The hard part of this site is that it is greasy and charged at once. A binder has to cover a patch of alanines and phenylalanines, yet arginines sit around that patch and a loop rich in serine runs along one side. Oily side chains suit the first feature, while acids and hydrogen-bonding groups suit the others, so each position has to be matched to its own neighbors.

The target is a flavin reductase family protein from Actinomycetes, and the binder is a 63-residue miniprotein. Nothing here was measured: the structures are models, and each effect comes from comparing the interface scores that a structure prediction model gave to two sequences.

Target: MNTVTTGHAGAGELTPQVLRTAFAAFPSGVTAVAAMVDGRPMGMAASSFTSVSLEPALVSVCVAHTSSTWKLLAAAPRIGVSVLAEHHGETARSLAARGEEKFANVEWSADEAGAIFIHDSALWLRCSIHDAIAVGDHDIVVLEVESLDRFEGVAPMVFHGSGFHGMSRGTKRVPLRNGWGWEFDPFS
Starting binder: LDEFLKLDPEDATPETRAAQRRLVRARKKYNAGEITKNELYGIEFQIAQFLAGDQPLIQYPPD

In silico complex, binder last:
Amino acid sequence: MNTVTTGHAGAGELTPQVLRTAFAAFPSGVTAVAAMVDGRPMGMAASSFTSVSLEPALVSVCVAHTSSTWKLLAAAPRIGVSVLAEHHGETARSLAARGEEKFANVEWSADEAGAIFIHDSALWLRCSIHDAIAVGDHDIVVLEVESLDRFEGVAPMVFHGSGFHGMSRGTKRVPLRNGWGWEFDPFS
Amino acid sequence: LDEFLKLDPEDATPETRAAQRRLVRARKKYNAGEITKNELYGIEFQIAQFLAGDQPLIQYPPD
């Protein structure tokens, strides 16, 4: 009989620290969520991105009720979501920071509606807010995807164990009988 | 984050002091070759989110 188990926590033991440690077992991507607000770039990094619906096209991020950045972004008519790449470690760190200069060392551009996109990302989603659902200490913010640009050659960032990682995409491609390849309808 | 490391420990909350210690330790490990740059960036990312009040659902550091 063990005197200690690090793998169990009962109902009265679910502190934020215990929960965050347990949630670290789940790998995530990192997205930048950004827009021009009052002529200034505004943005945050989020590791809670999830797809929600195909019709309508919906995605979500969870934002803390304490997020001052989100309160400003929520006023924007369009919001850019960028799925960050494995080379974006400094970018993710900078976008998580406080202050107006978080974009100074970040390569970004804004579209005509003010949605901001991070260069060399794996995916860009141009979004508007569909709904915001208060749940516990966060909102689930549901965003409608109005258009997208996909960058297949860009390896995404993985966030796991407090570190940023790349993906192993399998070190080889193997021919299959029913085909793989770049001309086998890569967009559907 | 460099300015964060200069906060007087007596002027910081216990949580802020823990984040300062974690950042110092992570930078020492990186300089010693014990963690990669991307592992350091991930720790700095979490600390930056904490300082911005974004209270992430993601991994908070083990000690």
């Amino acid at each position: 009989m063990n005197t200690v188990t690090t793998g169990h926590a009962g109902a009265g033991e679910l502190t934020p620290q215990v929960l965050r440690t347990a949630f670290a077992a789940f790998p995530s991507g990192v997205t930048a969520v950004a827009a021009m607000v009052d002529g200034r770039p505004m943005g945050m990094a989020a590791s809670s991105f999830t797809s929600v619906s195909l019709e309508p096209a919906l995605v979500s991020v969870c934002v803390a009720h304490t997020s001052s950045t989100w309160k400003l972004l929520a006023a924007a008519p369009r919001i850019g979501v960028s799925v960050l790449a494995e080379h974006h470690g400094e970018t993710a760190r900078s976008l998580a920071a406080r202050g107006e200069e978080k974009f100074a060392n970040v390569e970004w551009s804004a579209d005509e509606a003010g949605a901001i996109f991070i260069h060399d990302s794996a995916l860009w989603l141009r979004c508007s807010i569909h709904d915001a659902i208060a749940v516990g200490d966060h909102d689930i913010v549901v965003l409608e995807v109005e258009s997208l640009d996909r960058f297949e050659g860009v390896a995404p960032m993985v966030f796991h164990g407090s570190g940023f990682h790349g993906m192993s995409r399998g070190t080889k491609r193997v021919p299959l009988r029913n085909g793989w390849g770049w001309e086998f309808d890569p967009f559907s | 984050l460099d300015e964060f490391l200069k906060l007087d420990p007596e002027d910081a909350t216990p949580e802020t002091r823990a984040a300062q210690r974690r950042l110092v330790r992570a930078r020492k490990k990186y300089n010693a070759g014990e963690i990669t740059k991307n592992e350091l960036y991930g720790i700095e990312f979490q600390i930056a989110q904490f300082l911005a009040g974004d209270q992430p659902l993601i991994q908070y550091p083990p000690d």

In the starting model, binder helix 2 did most of the work. F45 filled the greasy patch (target V30, A45, A92, A96, F159, F164), and E44 formed a salt bridge with target R93. The loop after that helix ran past target R20, S67 and H138. Each mutant below was built on the parent sequence, meaning the best design up to that point.

## Mutant 1: N38D + Q55E + I58N

N38, on helix 2, lay against target F164 and shared a backbone-to-backbone hydrogen bond with it. In the loop, Q55 made a backbone hydrogen bond to target H138, and I58 rested on target F159. The triple mutant comes out ahead in the prediction, so all three mutations joined the parent sequence. D38 kept both F164 contacts. E55 kept its backbone bond and added a salt bridge with target R20, while N58 moved to target F23 and hydrogen-bonded to S47. Pairing an acid with R20 probably helped, but the three changes can't be separated.

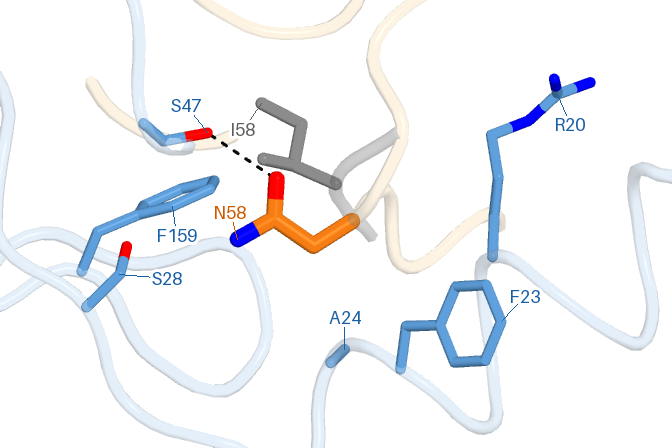
Close-up of I58N, old side chain in gray and new one in orange, with target residues R20, F23, A24, S28, S47 and F159 in blue. These views use one predicted model apiece and draw its polar contacts as dashes; the text follows the consensus of the predictions, so the two can differ.

## Mutant 2: Y41L

Y41 sat on helix 2 against target G89, E90, R93 and F164. This single mutation scores above the parent sequence and was kept. L41 touched the same four target residues, so the contacts don't explain the gain. One possibility is that a smaller, purely greasy side chain fits this spot more easily than a tyrosine with its polar hydroxyl.

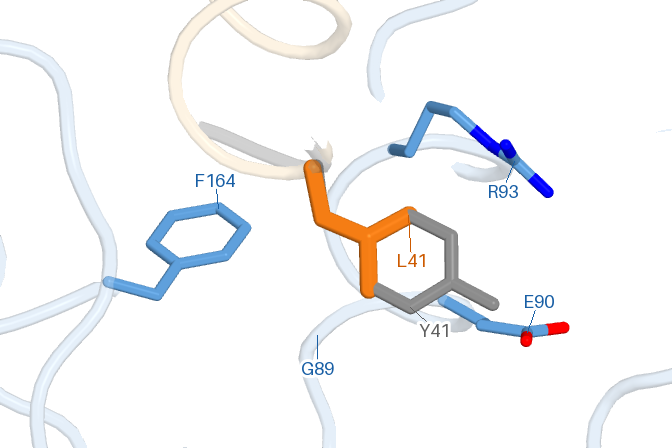
Close-up of Y41L with target residues G89, E90, R93 and F164.

## Mutant 3: E44D + G53T + E55L

E44 packed against target R93 and formed a salt bridge with it. G53 made backbone hydrogen bonds to target T66 and S67. E55 lay on target A46, and its side chain hydrogen-bonded to the backbone of S47. The calculation strongly disfavored this mutant, and the parent sequence stayed as it was. D44 kept the salt bridge, but T53 was left with only loose contact near A64 and T66, and L55 with only loose contact near R98. The whole pose also shifted. Leucine can't replace glutamate's hydrogen bond, which is a likely part of the loss.

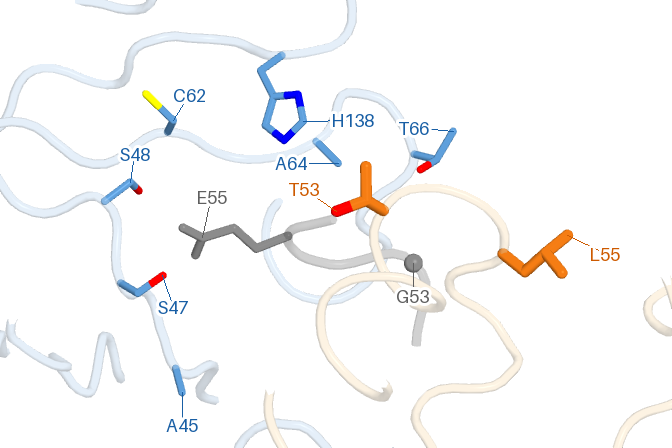
Close-up of G53T and E55L with target residues A45, S47, S48, C62, A64, T66 and H138.

## Mutant 4: L5F + Y30F + I47V + P61L

None of these four binder residues had a steady contact with the target: L5 is in the N-terminal loop, Y30 on helix 1, I47 on helix 2 and P61 near the C-terminus. The mutant is favored by the calculation, and all four mutations were carried forward. F5 now lay against target R93, and its neighbor F4 reached R93, S94 and A97. L61 made a backbone hydrogen bond to target Q17. F30 and V47 still touched nothing, and G53 lost its backbone bonds to T66 and S67. Aromatic rings often sit well beside arginine, so the new N-terminal contacts may be what counted, though no single mutation was isolated.

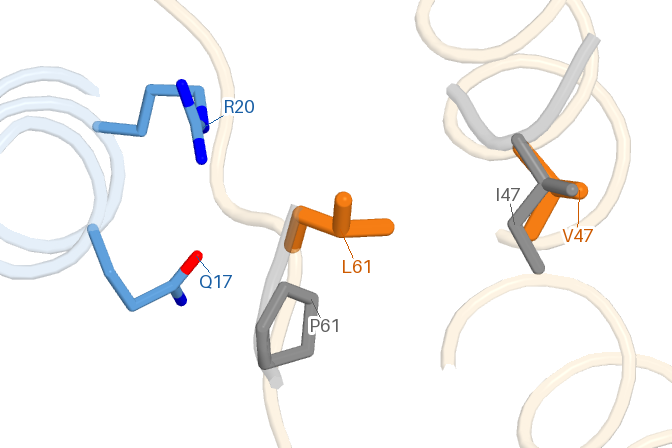
Close-up of P61L and I47V with target residues Q17 and R20.

## Mutant 5: E39Q

E39, on helix 2, sat loosely near target S162 and G163. Swapping it for glutamine is expected to make almost no difference, and the parent sequence kept E39. Q39 stayed just as loosely placed, while N58 lost its hydrogen bond to target S47. With no charged partner listed for E39, giving up its charge probably cost little.

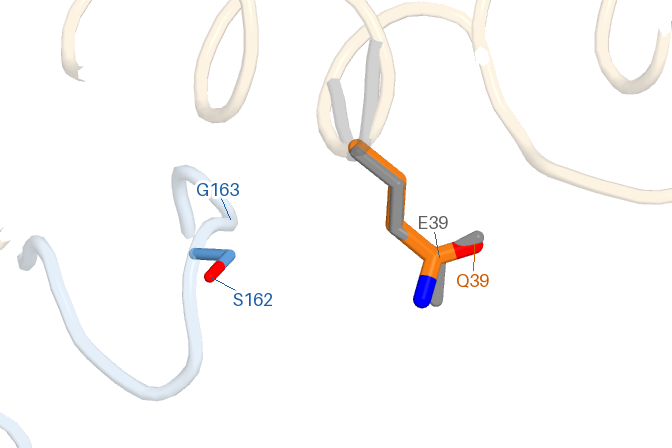
Close-up of E39Q with target residues S162 and G163.

## Mutant 6: F5W + E44K + E55T + P56S

F5 lay on target R93, and E44 both packed against R93 and paired with its charge. E55 was hydrogen-bonded to target S47 and S48 and rested on them and A46. P56 was only loosely near R20, A64 and H138. This mutant scores far below the parent sequence and was dropped. W5 lost its contact, K44 kept the packing but not the salt bridge, and T55 had only a hydrogen bond to H138. S56 gained a backbone hydrogen bond to R20. Putting a positive lysine against a positive arginine is a plausible cause, though not the only one.

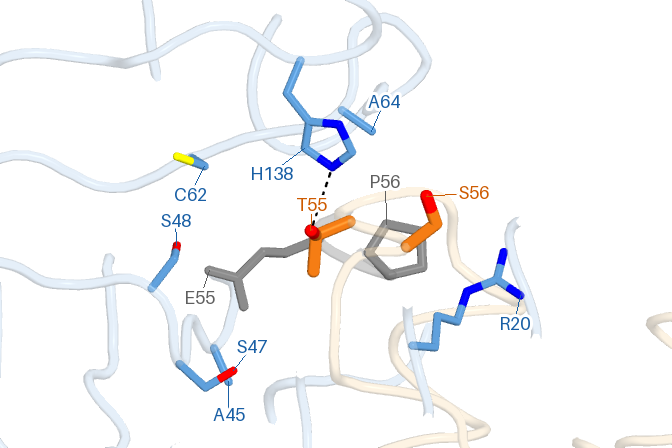
Close-up of E55T and P56S with target residues R20, A45, S47, S48, C62, A64 and H138.

## Mutant 7: F5L + E55Q + N58S

The parent contacts at stake were F5 on target R93, E55 on A46, S47 and S48, and N58 on F23 with a hydrogen bond to S47. The prediction places this mutant behind, so it wasn't kept. L5 touched nothing steadily, Q55 kept only a backbone hydrogen bond to H138, and S58 stayed on F23 but lost S47. F4 also let go of R93, S94 and A97. Serine's shorter side chain may explain the lost S47 bond, but the drop can't be pinned on one mutation.

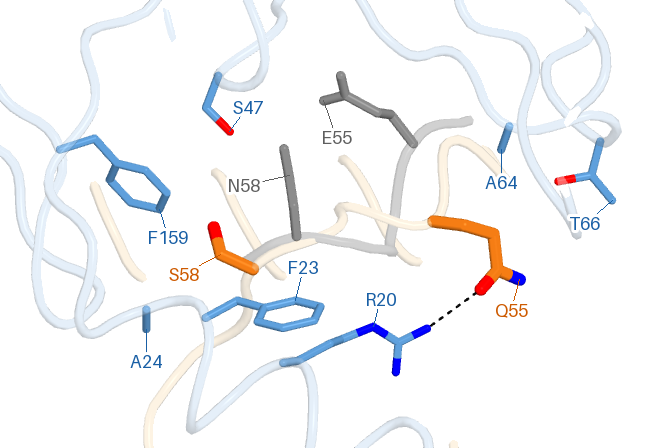
Close-up of E55Q and N58S, with the old binder laid onto the new pose and target residues R20, F23, A24, S47, A64, T66 and F159.

## Mutant 8: D38N + Q46E + N58F

D38 held target F164 through packing and a backbone-to-backbone bond. Q46, on helix 2, packed against target F159 and S162 and hydrogen-bonded to S162. N58 touched F23 and S47. The mutant scores level with the parent sequence, which was left unchanged. N38 and E46 kept every contact of the residues they replaced, while F58 hung loosely near F23, A24 and F159. Elsewhere, Y60 gained contact with target R20, but D54 lost contacts with A64 and S67. The gains and losses may simply have offset each other.

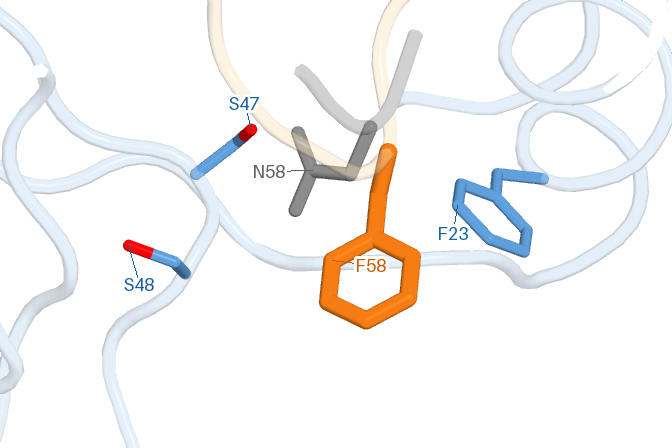
Close-up of N58F with target residues F23, S47 and S48.

## Mutant 9: L23V + E39Q + Q46E

L23, on helix 1, had no steady contact with the target. E39 was loosely near target S162 and G163, and Q46 packed against F159 and S162 with a hydrogen bond to S162. Together these mutations are expected to help, and all three entered the parent sequence. The listed contacts at the three positions didn't change, so they don't account for the improvement. E39Q alone had been neutral, which leaves L23V, Q46E or the combination as candidates.

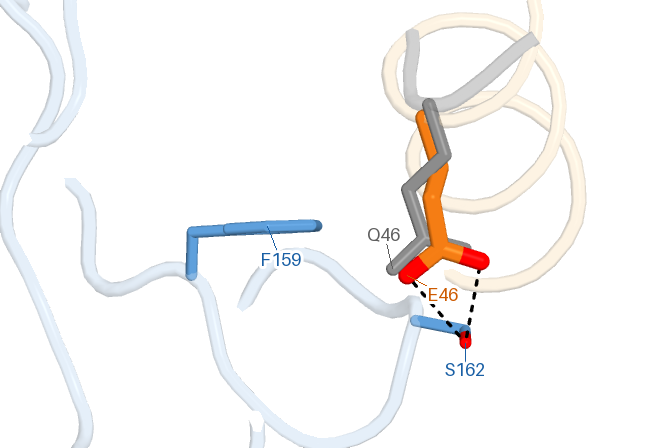
Close-up of Q46E with target residues F159 and S162.

## Mutant 10: E55H + P56K + L61V

E55 was hydrogen-bonded to target S47 and S48, P56 was loosely near R20 and H138, and L61 lay on T21. The result was a tie, so the parent sequence stood. H55 had only loose contacts around S47, S48 and H138, and V61 lost T21. In return, K56 made backbone hydrogen bonds to R20 and H138, and G53 regained its own to T66 and S67. These new backbone bonds may have made up for the lost side-chain contacts.

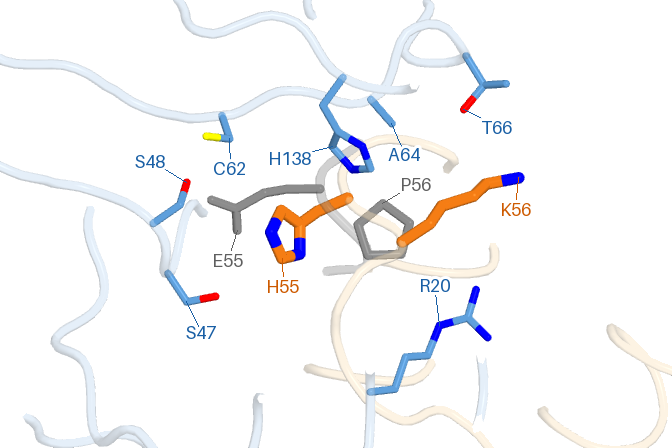
Close-up of E55H and P56K with target residues R20, S47, S48, C62, A64, T66 and H138.

## Mutant 11: F4Y + Q39L + L41I

F4 covered target R93, S94 and A97, Q39 was loosely near S162 and G163, and L41 lay against G89, E90, R93 and F164. The calculation disfavors this mutant, and none of it was kept. Y4 held its contacts and added a hydrogen bond to S94, L39 settled on S162, and I41 lost E90. In the loop, E55 lost its side-chain hydrogen bond to S47. Greasy leucine against a polar serine is a poor match and may have contributed.

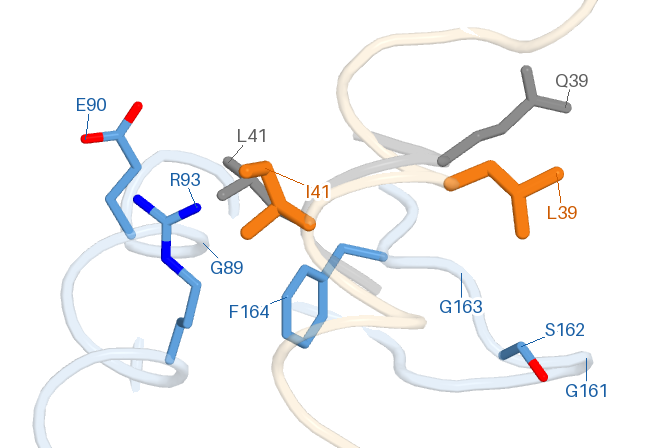
Close-up of L41I and Q39L with target residues G89, E90, R93, G161, S162, G163 and F164.

## Mutant 12: F4P + F45W + Q49W

F4 lay on target R93, S94 and A97, and F45 filled the greasy patch. Q49, on helix 2, packed against A96 and hydrogen-bonded to the backbone of A45. This mutant falls far behind in the prediction and was set aside. P4 still touched R93 and A97, W45 gained A46 and S47 but lost A96, and W49 lay on M44, A45 and A96 without the old hydrogen bond. Two bulky tryptophans were probably too much for a closely packed surface.

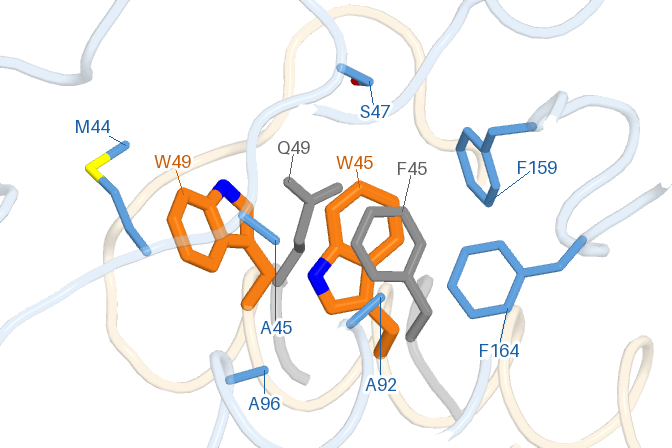
Close-up of F45W and Q49W with target residues M44, A45, S47, A92, A96, F159 and F164.

## Mutant 13: R22Q + E44P + A48V

R22, on helix 1, hydrogen-bonded to target S162. E44 paired with R93, and A48 sat against A96 and A97. The mutant is expected to hurt binding badly, and the parent sequence was retained. The model gave no dependable placement, so there are no new contacts to compare. Proline inside a helix interrupts its hydrogen bonding, which makes E44P a reasonable suspect.

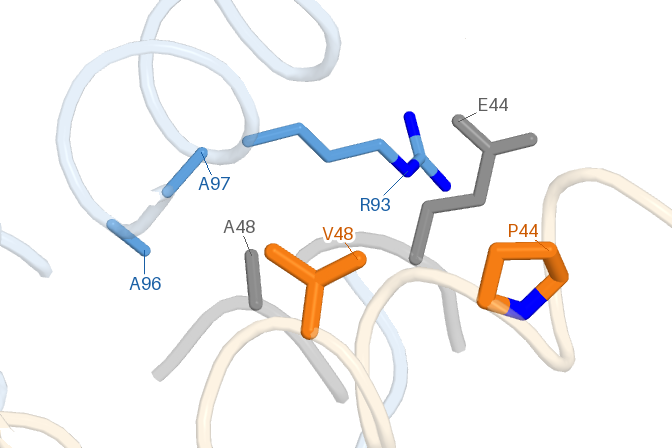
Close-up of A48V and E44P with target residues R93, A96 and A97.

## Mutant 14: A48F

A48 nestled against target A96 and A97. Tested alone, the phenylalanine scores below the parent sequence, and alanine stayed. F48 touched both alanines and R93 as well, but F4 lost its own contact with R93. The large ring probably crowded a place that suits a small side chain.

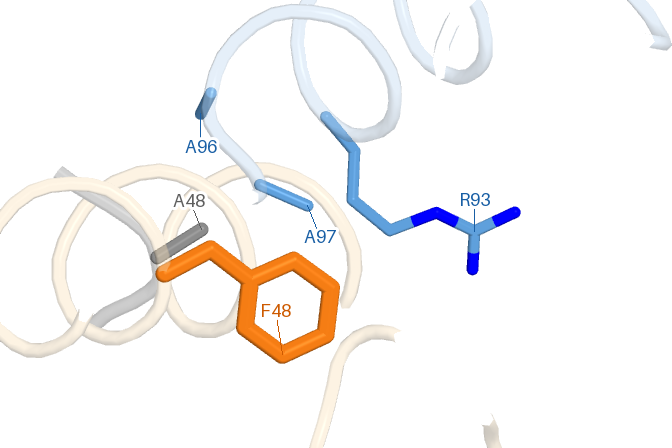
Close-up of A48F with target residues R93, A96 and A97.

## Mutant 15: E3F + E44Q + E46M + N58D

E3 was loosely near target E101, E44 paired with R93, E46 packed against F159 and S162 with a hydrogen bond to S162, and N58 touched F23 and S47. The mutant comes out behind and was not adopted. F3 lay on E101, Q44 kept a hydrogen bond to R93 but not the charge pair, and M46 lost its hydrogen bond. D58 held its contacts and added a backbone bond to A24. Losing the negative charge opposite R93 is one likely cost.

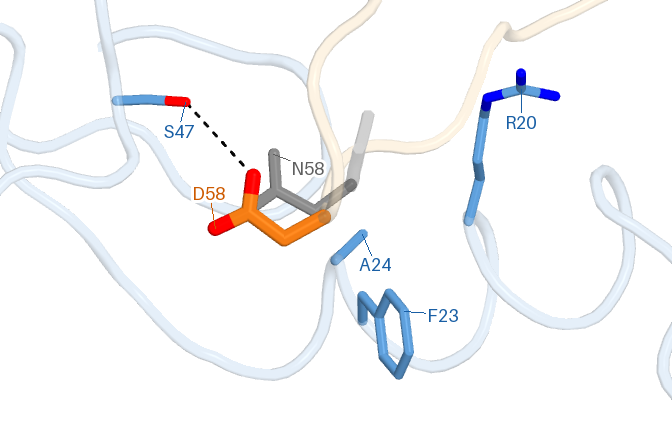
Close-up of N58D with target residues R20, F23, A24 and S47.

## Mutant 16: L41R + F45Y + Q49F + L57F

L41 lay against target G89, E90, R93 and F164, and F45 filled the greasy patch. Q49 hydrogen-bonded to the backbone of A45, and L57 rested on C62 and H138. This mutant scores far below the parent sequence and was rejected. R41 paired with E90 but sat close to the like charge of R93. Y45 kept its packing and gained a hydrogen bond to S47, F49 lost its hydrogen bond, and F57 added S48. Repulsion between R41 and R93 may have outweighed the new contacts.

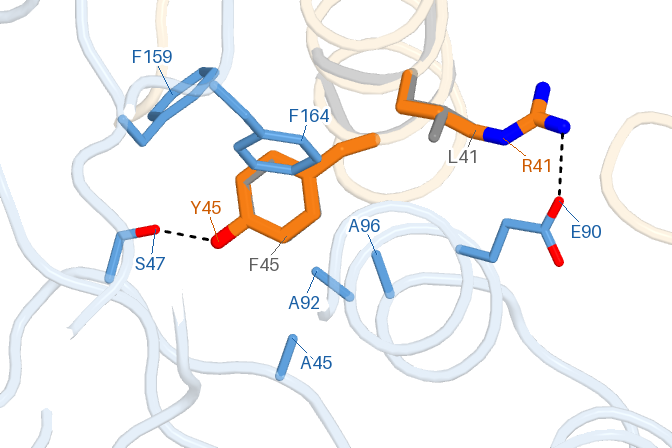
Close-up of F45Y and L41R with target residues A45, S47, E90, A92, A96, F159 and F164.

## What this target wants from a binder

The best design overall was the parent sequence as it stood after mutant 9, predicted to be far better than the starting binder.

Final binder: LDEFFKLDPEDATPETRAAQRRVVRARKKFNAGEITKDQLLGIEFEVAQFLAGDEPLNQYLPD

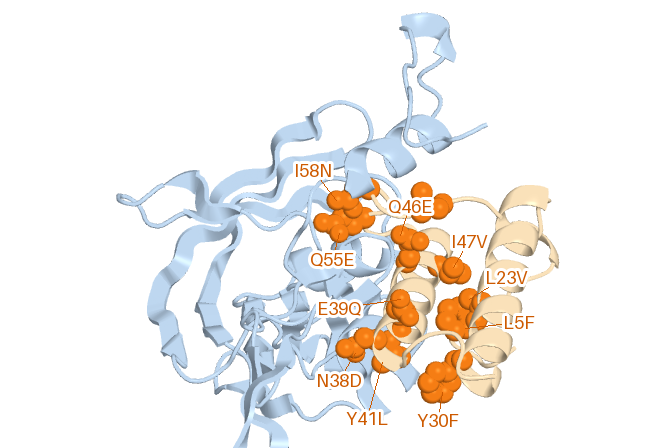
The whole final complex, target in pale blue and binder in pale orange, with the side chains that differ from the start shown as orange spheres.

The predictions favor a helix 2 that is greasy in the middle and acidic beside target R93. Position 44 wants an acid: lysine, glutamine and proline all appeared in losing mutants, though never alone. Position 41 favors leucine over tyrosine, a clean single comparison. Position 45 is best left as phenylalanine and 49 as glutamine, since the larger or more polar swaps at 45 and the aromatic ones at 49 came only in groups that fell far behind. Position 48 should stay small, as A48F showed on its own.

In the loop, glutamate at 55 suits the serines at target S47 and S48. Leucine, threonine and glutamine there went with losses, but histidine tied, so the preference is not absolute. Asparagine at 58 looks good, with similar doubt. Near the N-terminus, phenylalanine at 4 is a sensible cover for R93.

Avoid positive charge facing R93, proline within helix 2 and bulky rings over target A96 and A97. Don't judge a design by its number of contacts alone, because several losing mutants gained some.